Shaping a minibinder for a Streptomyces DUF3224 protein

The target is a DUF3224 domain-containing protein from an unclassified Streptomyces: MSHAAGQFDNKSWDEKPLTAEGVAPKLHRAEVGNAYRGDIETEGSTVEYLLVYPEQEGAAVTFIGVEHITTTLAGRSGSFVLRHEGEFADGTVKADLTVVPGSGSGELAGLTGSGSFVMHMGKPAEWTLDYEV

The starting design is a helical minibinder of 71 residues: SAEELEEAVQKALAILEEMRENGASVEEQEEFVREFMEELIRRAREEGDEEAVSEAYRYMIFLYYFINQPR

Backbone model:
Amino acid sequence: MSHAAGQFDNKSWDEKPLTAEGVAPKLHRAEVGNAYRGDIETEGSTVEYLLVYPEQEGAAVTFIGVEHITTTLAGRSGSFVLRHEGEFADGTVKADLTVVPGSGSGELAGLTGSGSFVMHMGKPAEWTLDYEV
Amino acid sequence: SAEELEEAVQKALAILEEMRENGASVEEQEEFVREFMEELIRRAREEGDEEAVSEAYRYMIFLYYFINQPR
Repeated sequence: MSHAAGQFDNKSWDEKPLTAEGVAPKLHRAEVGNAYRGDIETEGSTVEYLLVYPEQEGAAVTFIGVEHITTTLAGRSGSFVLRHEGEFADGTVKADLTVVPGSGSGELAGLTGSGSFVMHMGKPAEWTLDYEV
Repeated sequence: SAEELEEAVQKALAILEEMRENGASVEEQEEFVREFMEELIRRAREEGDEEAVSEAYRYMIFLYYFINQPR
């Protein structure tokens, strides 16, 4: 079990409703660009999110997503997909991250792992990943 | 700067409150946020301030959350 950590910054955010105005509950999609730094570095990875806005005031927005990452991790070059599952409430975004089984390619073939990120408003996201390859 | 961006976001929130009081649709509010924040992002990119770009997108997430709260 190896450990990786770093930050990521949002480079773009294109969010659109999938449900018509006035239709509840609200479902949105977003195409989001991220730049990872630290033990994973990317110039721009893209994550596709689906977001559910709650019907109760003050409840968290919840989301799921998938992100294709091409990087060098611990000297191994390749690609993989991270699954995001998380929520946004009270100025904080947090998510569980999972390497999608079987998604690793190149020198990252067979990569498995799980981790998280947290993003406080006004600061870069901080991510971690515990992994095996 | 972080201080200038935070001040701009507070102005956007005040404008959104007024729009909501005047019956603006969710679509109208989202268009305002997009135009307002994209201009700030454009300026930050011209200055090469990538930290401000990222911060602006993070505030944009908050503004979308505000707009889509139940009434």

The target's site combines strand residues, including D9 to W13, F88, V93 and M119, with loops such as Y53 to E57 and M121 to P124. All structures and changes in binding here are predictions, not measurements. Each variant is compared with the reference, the best design so far. At first that is the starting design, which has no reliably modelled position on the target.

1. What does S25G/I61V do to the binder? Predicted binding is about the same. One replacement removes a loop side chain and the other shortens a hydrophobic one in helix 3. The binder still has no dependable placement, so there are no contacts to interpret, and the starting design remains the reference.

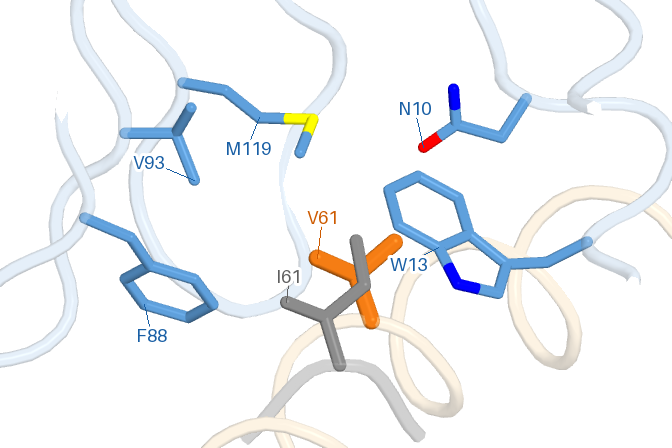
I61V near target W13, F88 and V93, with the old side chain in gray, the new one in orange and target residues in blue. The close-ups each come from a single predicted structure, whose polar contacts are dashed; the discussion ignores those that don't recur across predictions.

2. How does Y65L/Q69S fare? The calculation shows no real preference. Smaller side chains in helix 3 and the following loop leave the docking as uncertain as before, and neither is kept.

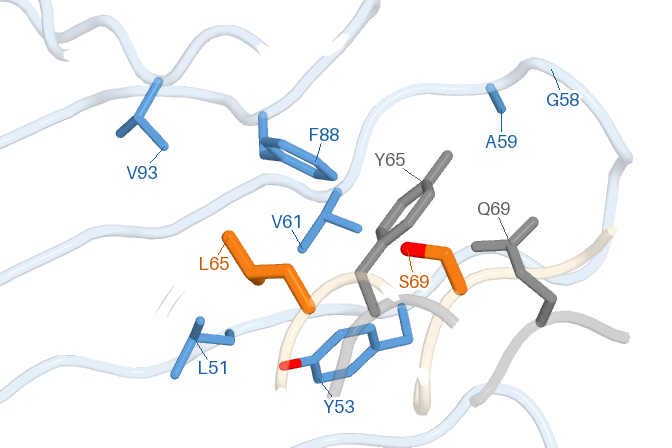
Y65L/Q69S near target L51, Y53, V61 and F88.

3. What about R45Y/Y64F? Again, predicted binding hardly changes. Helix 2 trades a charge for a ring and helix 3 loses a hydroxyl, but no trustworthy complex emerges. The reference stands.

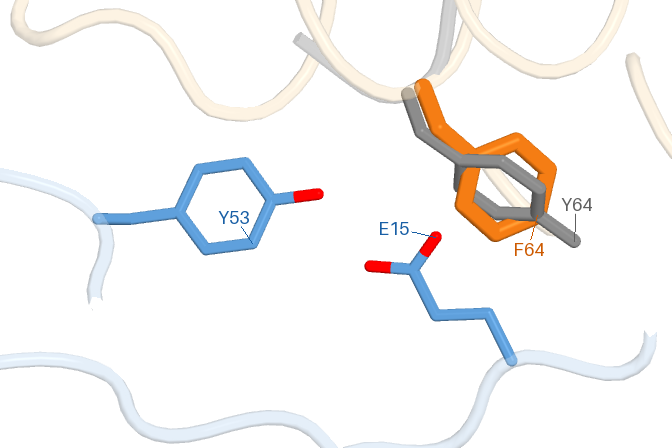
Y64F near target E15 and Y53.

4. What happens with I61P? It is predicted to be helpful. The binder now has a defined placement, with its P61 against target W13. Proline's ring can lie well on an aromatic face, although it also tends to bend helices, so either packing or backbone shape could be responsible. This variant becomes the reference.

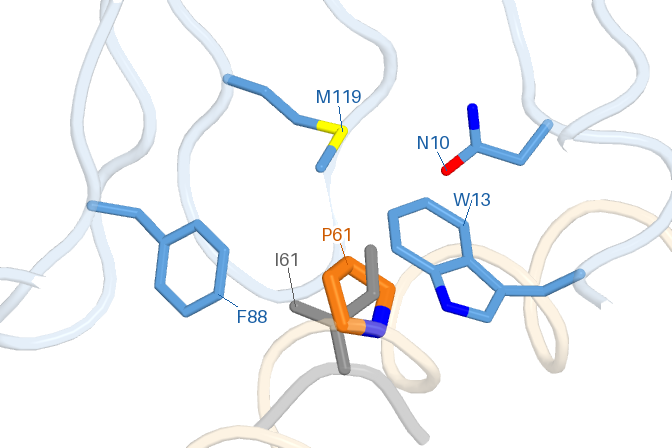
I61P near target N10, W13, F88 and M119.

5. Does E27L make a difference? It is predicted to be harmless, with no clear gain. Binder E27, in helix 2, sits near the similarly charged target E21, and leucine replaces that pairing with packing. Any repulsion seems to cost little, perhaps because water screens it. The replacement is not kept.

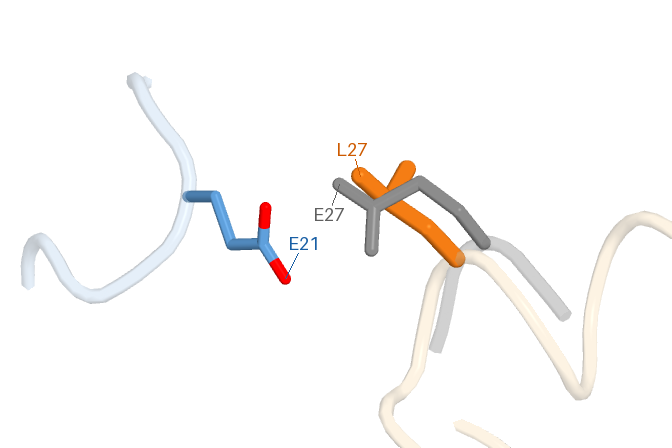
E27L near target E21.

6. What is the effect of F62Y? The added hydroxyl is predicted to be tolerated. Binder F62 rests on target G91, V93 and M121, whereas tyrosine touches F88 and M121. Meanwhile, binder P61 picks up target F88 and V93, and binder R58 hydrogen-bonds to the target's G122 backbone. These rearrangements appear to balance out, and F62 stays.

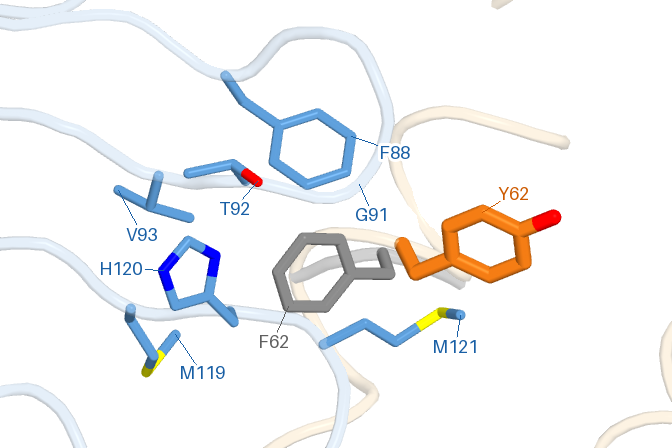
F62Y near target F88, G91, V93 and M121.

7. How does E27R/S54D compare? Predicted binding is little altered. Binder R27 finds no lasting partner. In helix 3, binder S54 packs against target D9, while aspartate forms a salt bridge with target K11 but brings its negative charge close to D9. Attraction and repulsion may cancel, and the reference is unchanged.

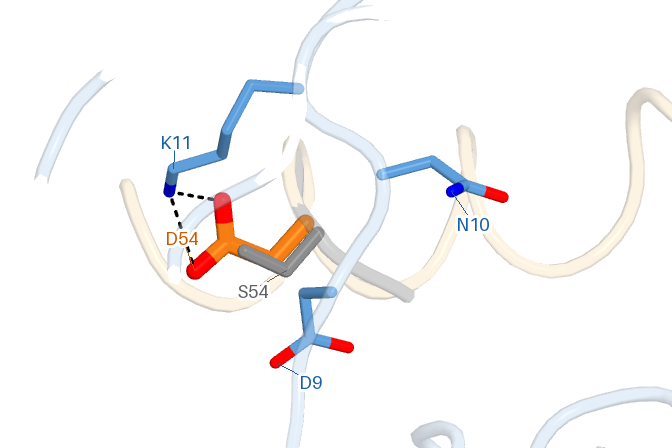
S54D near target D9, N10 and K11.

8. What does R71Y do at the binder's tail? It leaves predicted binding much as it was. Neither arginine nor tyrosine holds a steady contact with the target, which probably explains the indifference. R71 stays.

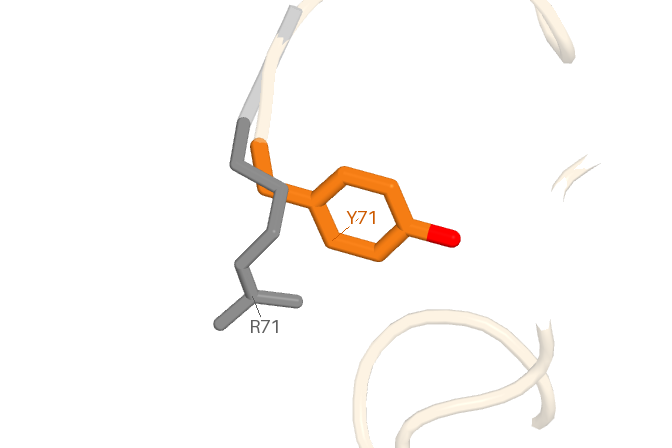
R71Y, with no target residue close enough to be drawn.

9. What comes of R58N/P61Y? Predicted binding is far stronger. Binder R58 makes a salt bridge to target D9 and lies along G122 to P124. The shorter asparagine hydrogen-bonds to target D9 and the backbones of N10 and K123, while its own backbone bonds to that of G122. Binder P61 touches only target W13, but tyrosine also reaches F88, V93, M119 and M121, and hydrogen-bonds to the backbones of G91 and M121. Its ring suits these hydrophobic neighbors, and its hydroxyl suits their polar edge. The replacements arrive together, so the credit cannot be divided, and both enter the reference.

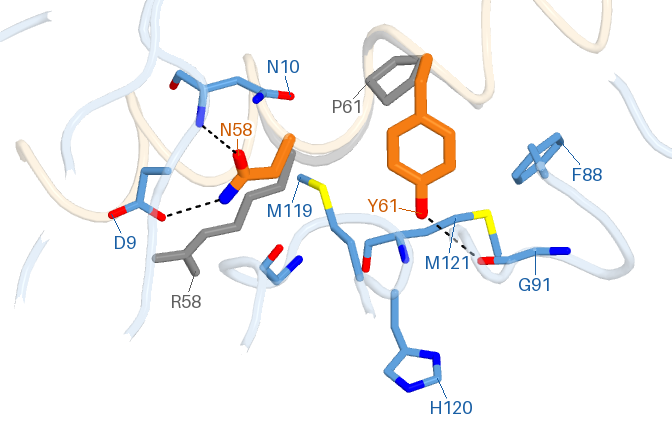
R58N/P61Y near target D9, N10, F88, G91, M121 and K123.

10. Where does Y61W/Y64V lead? It is predicted to diminish binding. Binder W61 keeps much of the packing and reaches target Y49, L51 and F63, but loses M119 and the tyrosine's backbone hydrogen bonds. Binder Y64 lies against target W13 and E15, which valine only grazes. Either loss could matter, and both tyrosines stay.

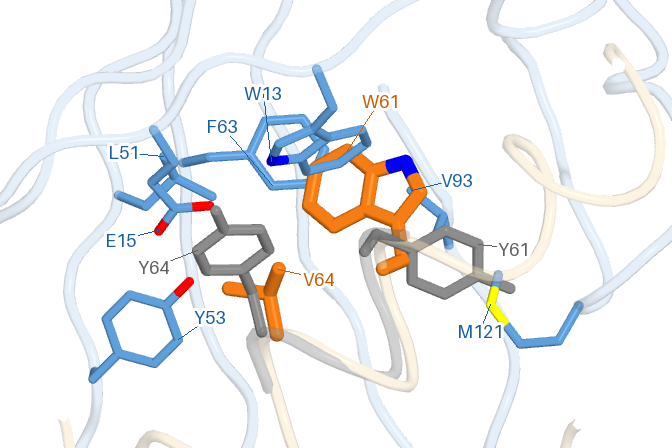
Y61W/Y64V near target W13, E15, L51, F63 and M121.

11. How is E27R/Q69T received? It is favored by the calculation. Binder position 27 has no steady contact before or after. Binder Q69 merely brushes target E57 and G58, whereas the compact threonine packs against target P54. Binder F62 also shifts from target F88 to G91. The threonine offers the more visible explanation, but it is not tested alone, and both replacements are carried forward.

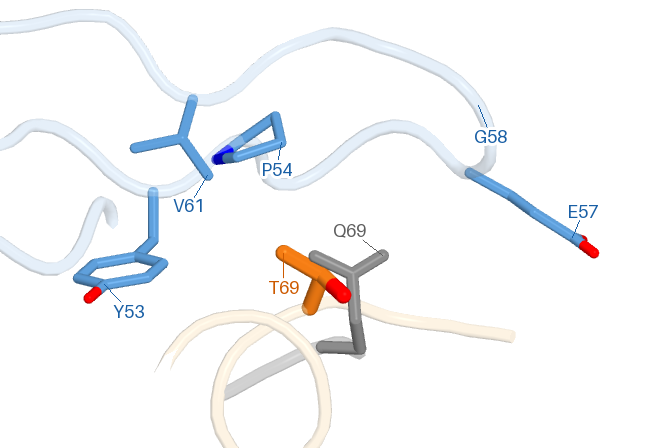
Q69T near target Y53, P54, E57 and G58.

12. What follows from Y61P/Y64F? It is predicted to be damaging. Binder P61 retains target W13 and F88 but gives up the remaining packing and the hydrogen bonds. Binder F64 touches target W13 and E15 as tyrosine does, which points toward position 61 as the likelier cause. Binder S54 also loses its hydrogen bond to target K11, and T69 leaves target P54. The reference holds.

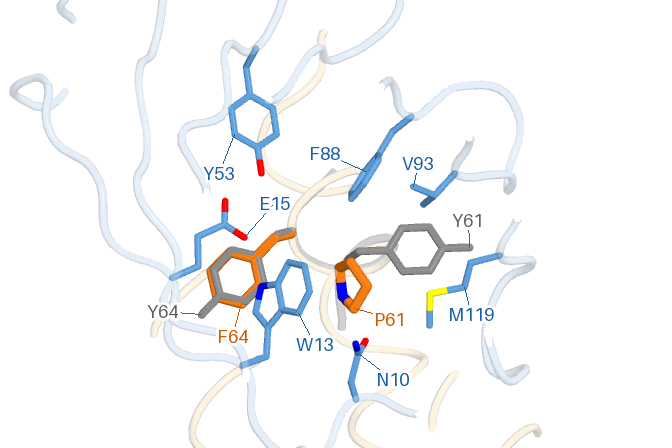
Y61P/Y64F near target W13, E15, F88 and V93.

13. And E55M/Y61P? Predicted binding is weaker. Binder position 55 scarcely reaches target G122 with either side chain, while P61 is left with only target W13. Proline's benefit over isoleucine evidently need not make it a match for tyrosine, whose size and hydroxyl it lacks. Neither replacement is kept.

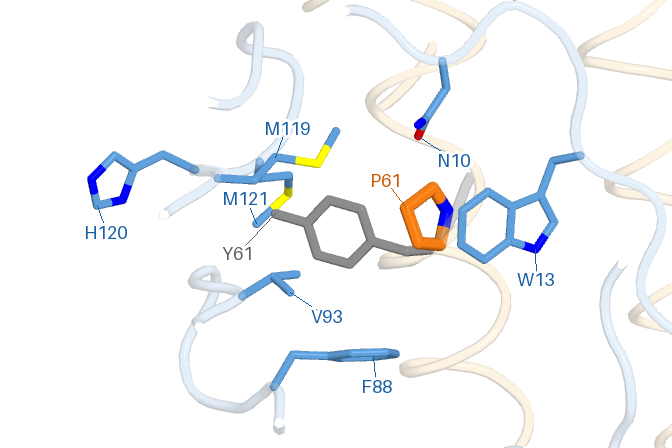
Y61P near target W13, F88, V93 and M121.

14. What does N58D/Y64I bring? It is strongly disfavored by the calculation, and the binder can no longer be placed reliably. Aspartate lacks the side-chain hydrogen-bond donor of binder N58 and would put a negative charge beside target D9. Isoleucine removes the ring that lies on target W13 and E15. Both are plausible causes, and the variant is dropped.

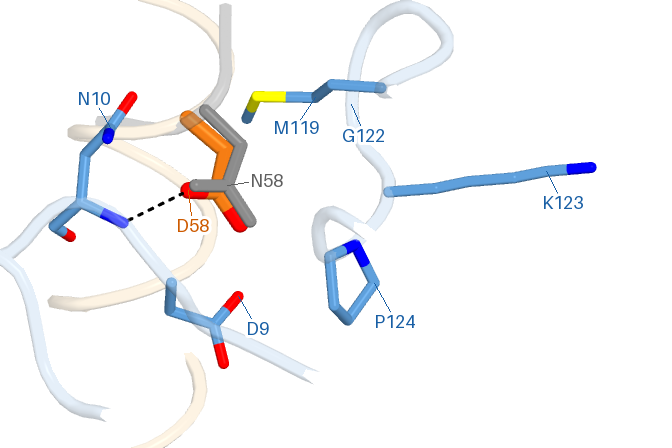
N58D near target D9, N10, G122 and K123.

15. How does M60L/Y61W turn out? It is predicted to be harmful. Binder L60 packs against target W13 just as methionine does. Binder W61 keeps the tyrosine's packing partners and adds target T92 and H120, yet loses the hydrogen bonds to the G91 and M121 backbones. Broader packing may not repay that loss, though leucine could also contribute. The reference remains.

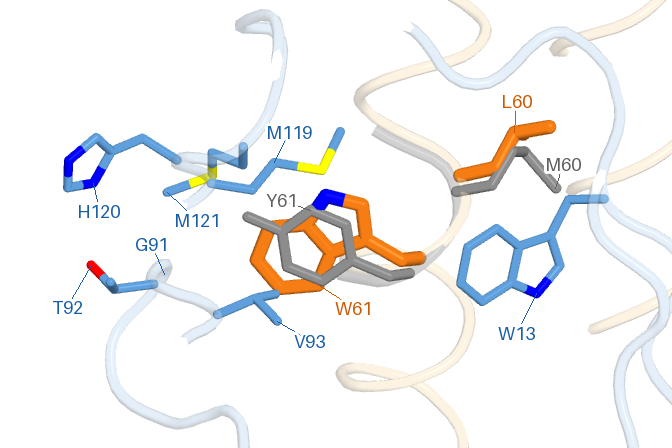
M60L/Y61W near target W13, G91, T92, H120 and M121.

16. What is the result of M60L/Y65F? Predicted binding is far weaker. Binder L60 still touches target W13. Binder Y65 rests on target V61 and F88, and phenylalanine adds W13, L51 and Y53, while binder N58 loses its hydrogen bond to the target's K123 backbone. These contacts do not readily explain so large a drop, and neither replacement is isolated or kept.

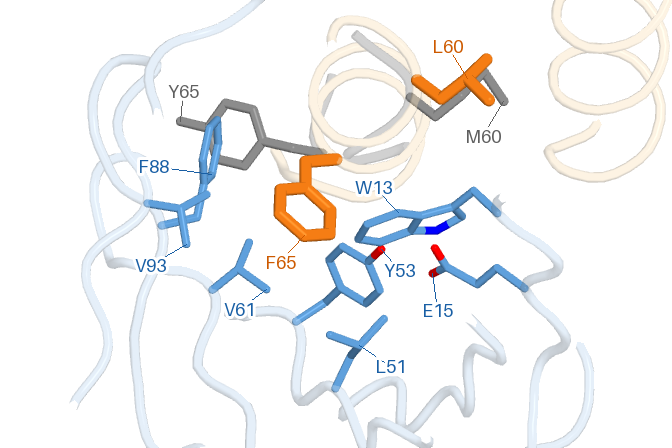
M60L/Y65F near target W13, L51, Y53, V61 and F88.

The best design overall is variant 11. It carries E27R/R58N/I61Y/Q69T relative to the start, with far stronger predicted binding and a confidently modelled interface: SAEELEEAVQKALAILEEMRENGASVREQEEFVREFMEELIRRAREEGDEEAVSEAYNYMYFLYYFINTPR

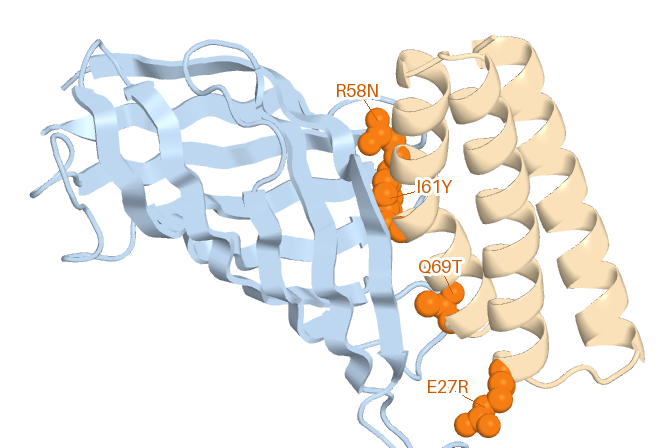
The whole final complex, with the target in pale blue, the binder in pale orange and side chains that differ from the start as orange spheres.

The predictions favor an interface carried by the binder's helix 3, centered on positions 58 and 61. At 58 they favor asparagine, a short, neutral side chain that can hydrogen-bond to target D9 and the nearby backbone. At 61 they favor tyrosine, which packs among target W13, F88, V93, M119 and M121 while bonding to the G91 and M121 backbones.

Around this center, the favored design keeps binder M60 and Y64 on target W13, an aromatic ring at binder 62 against target M121, and binder Y65 on target V61 and F88. Binder T69 adds a compact contact with target P54. Binder 27 and 71 show little sign of needing a particular side chain.

The calculations discourage trading binder Y61 for proline or tryptophan, an acid at 58, branched aliphatic residues at 64, and the M60L/Y65F combination. All these warnings come from paired replacements, so individual blame is uncertain. Their common suggestion is that extra packing is a poor substitute for well-placed hydrogen bonds to this target's backbone.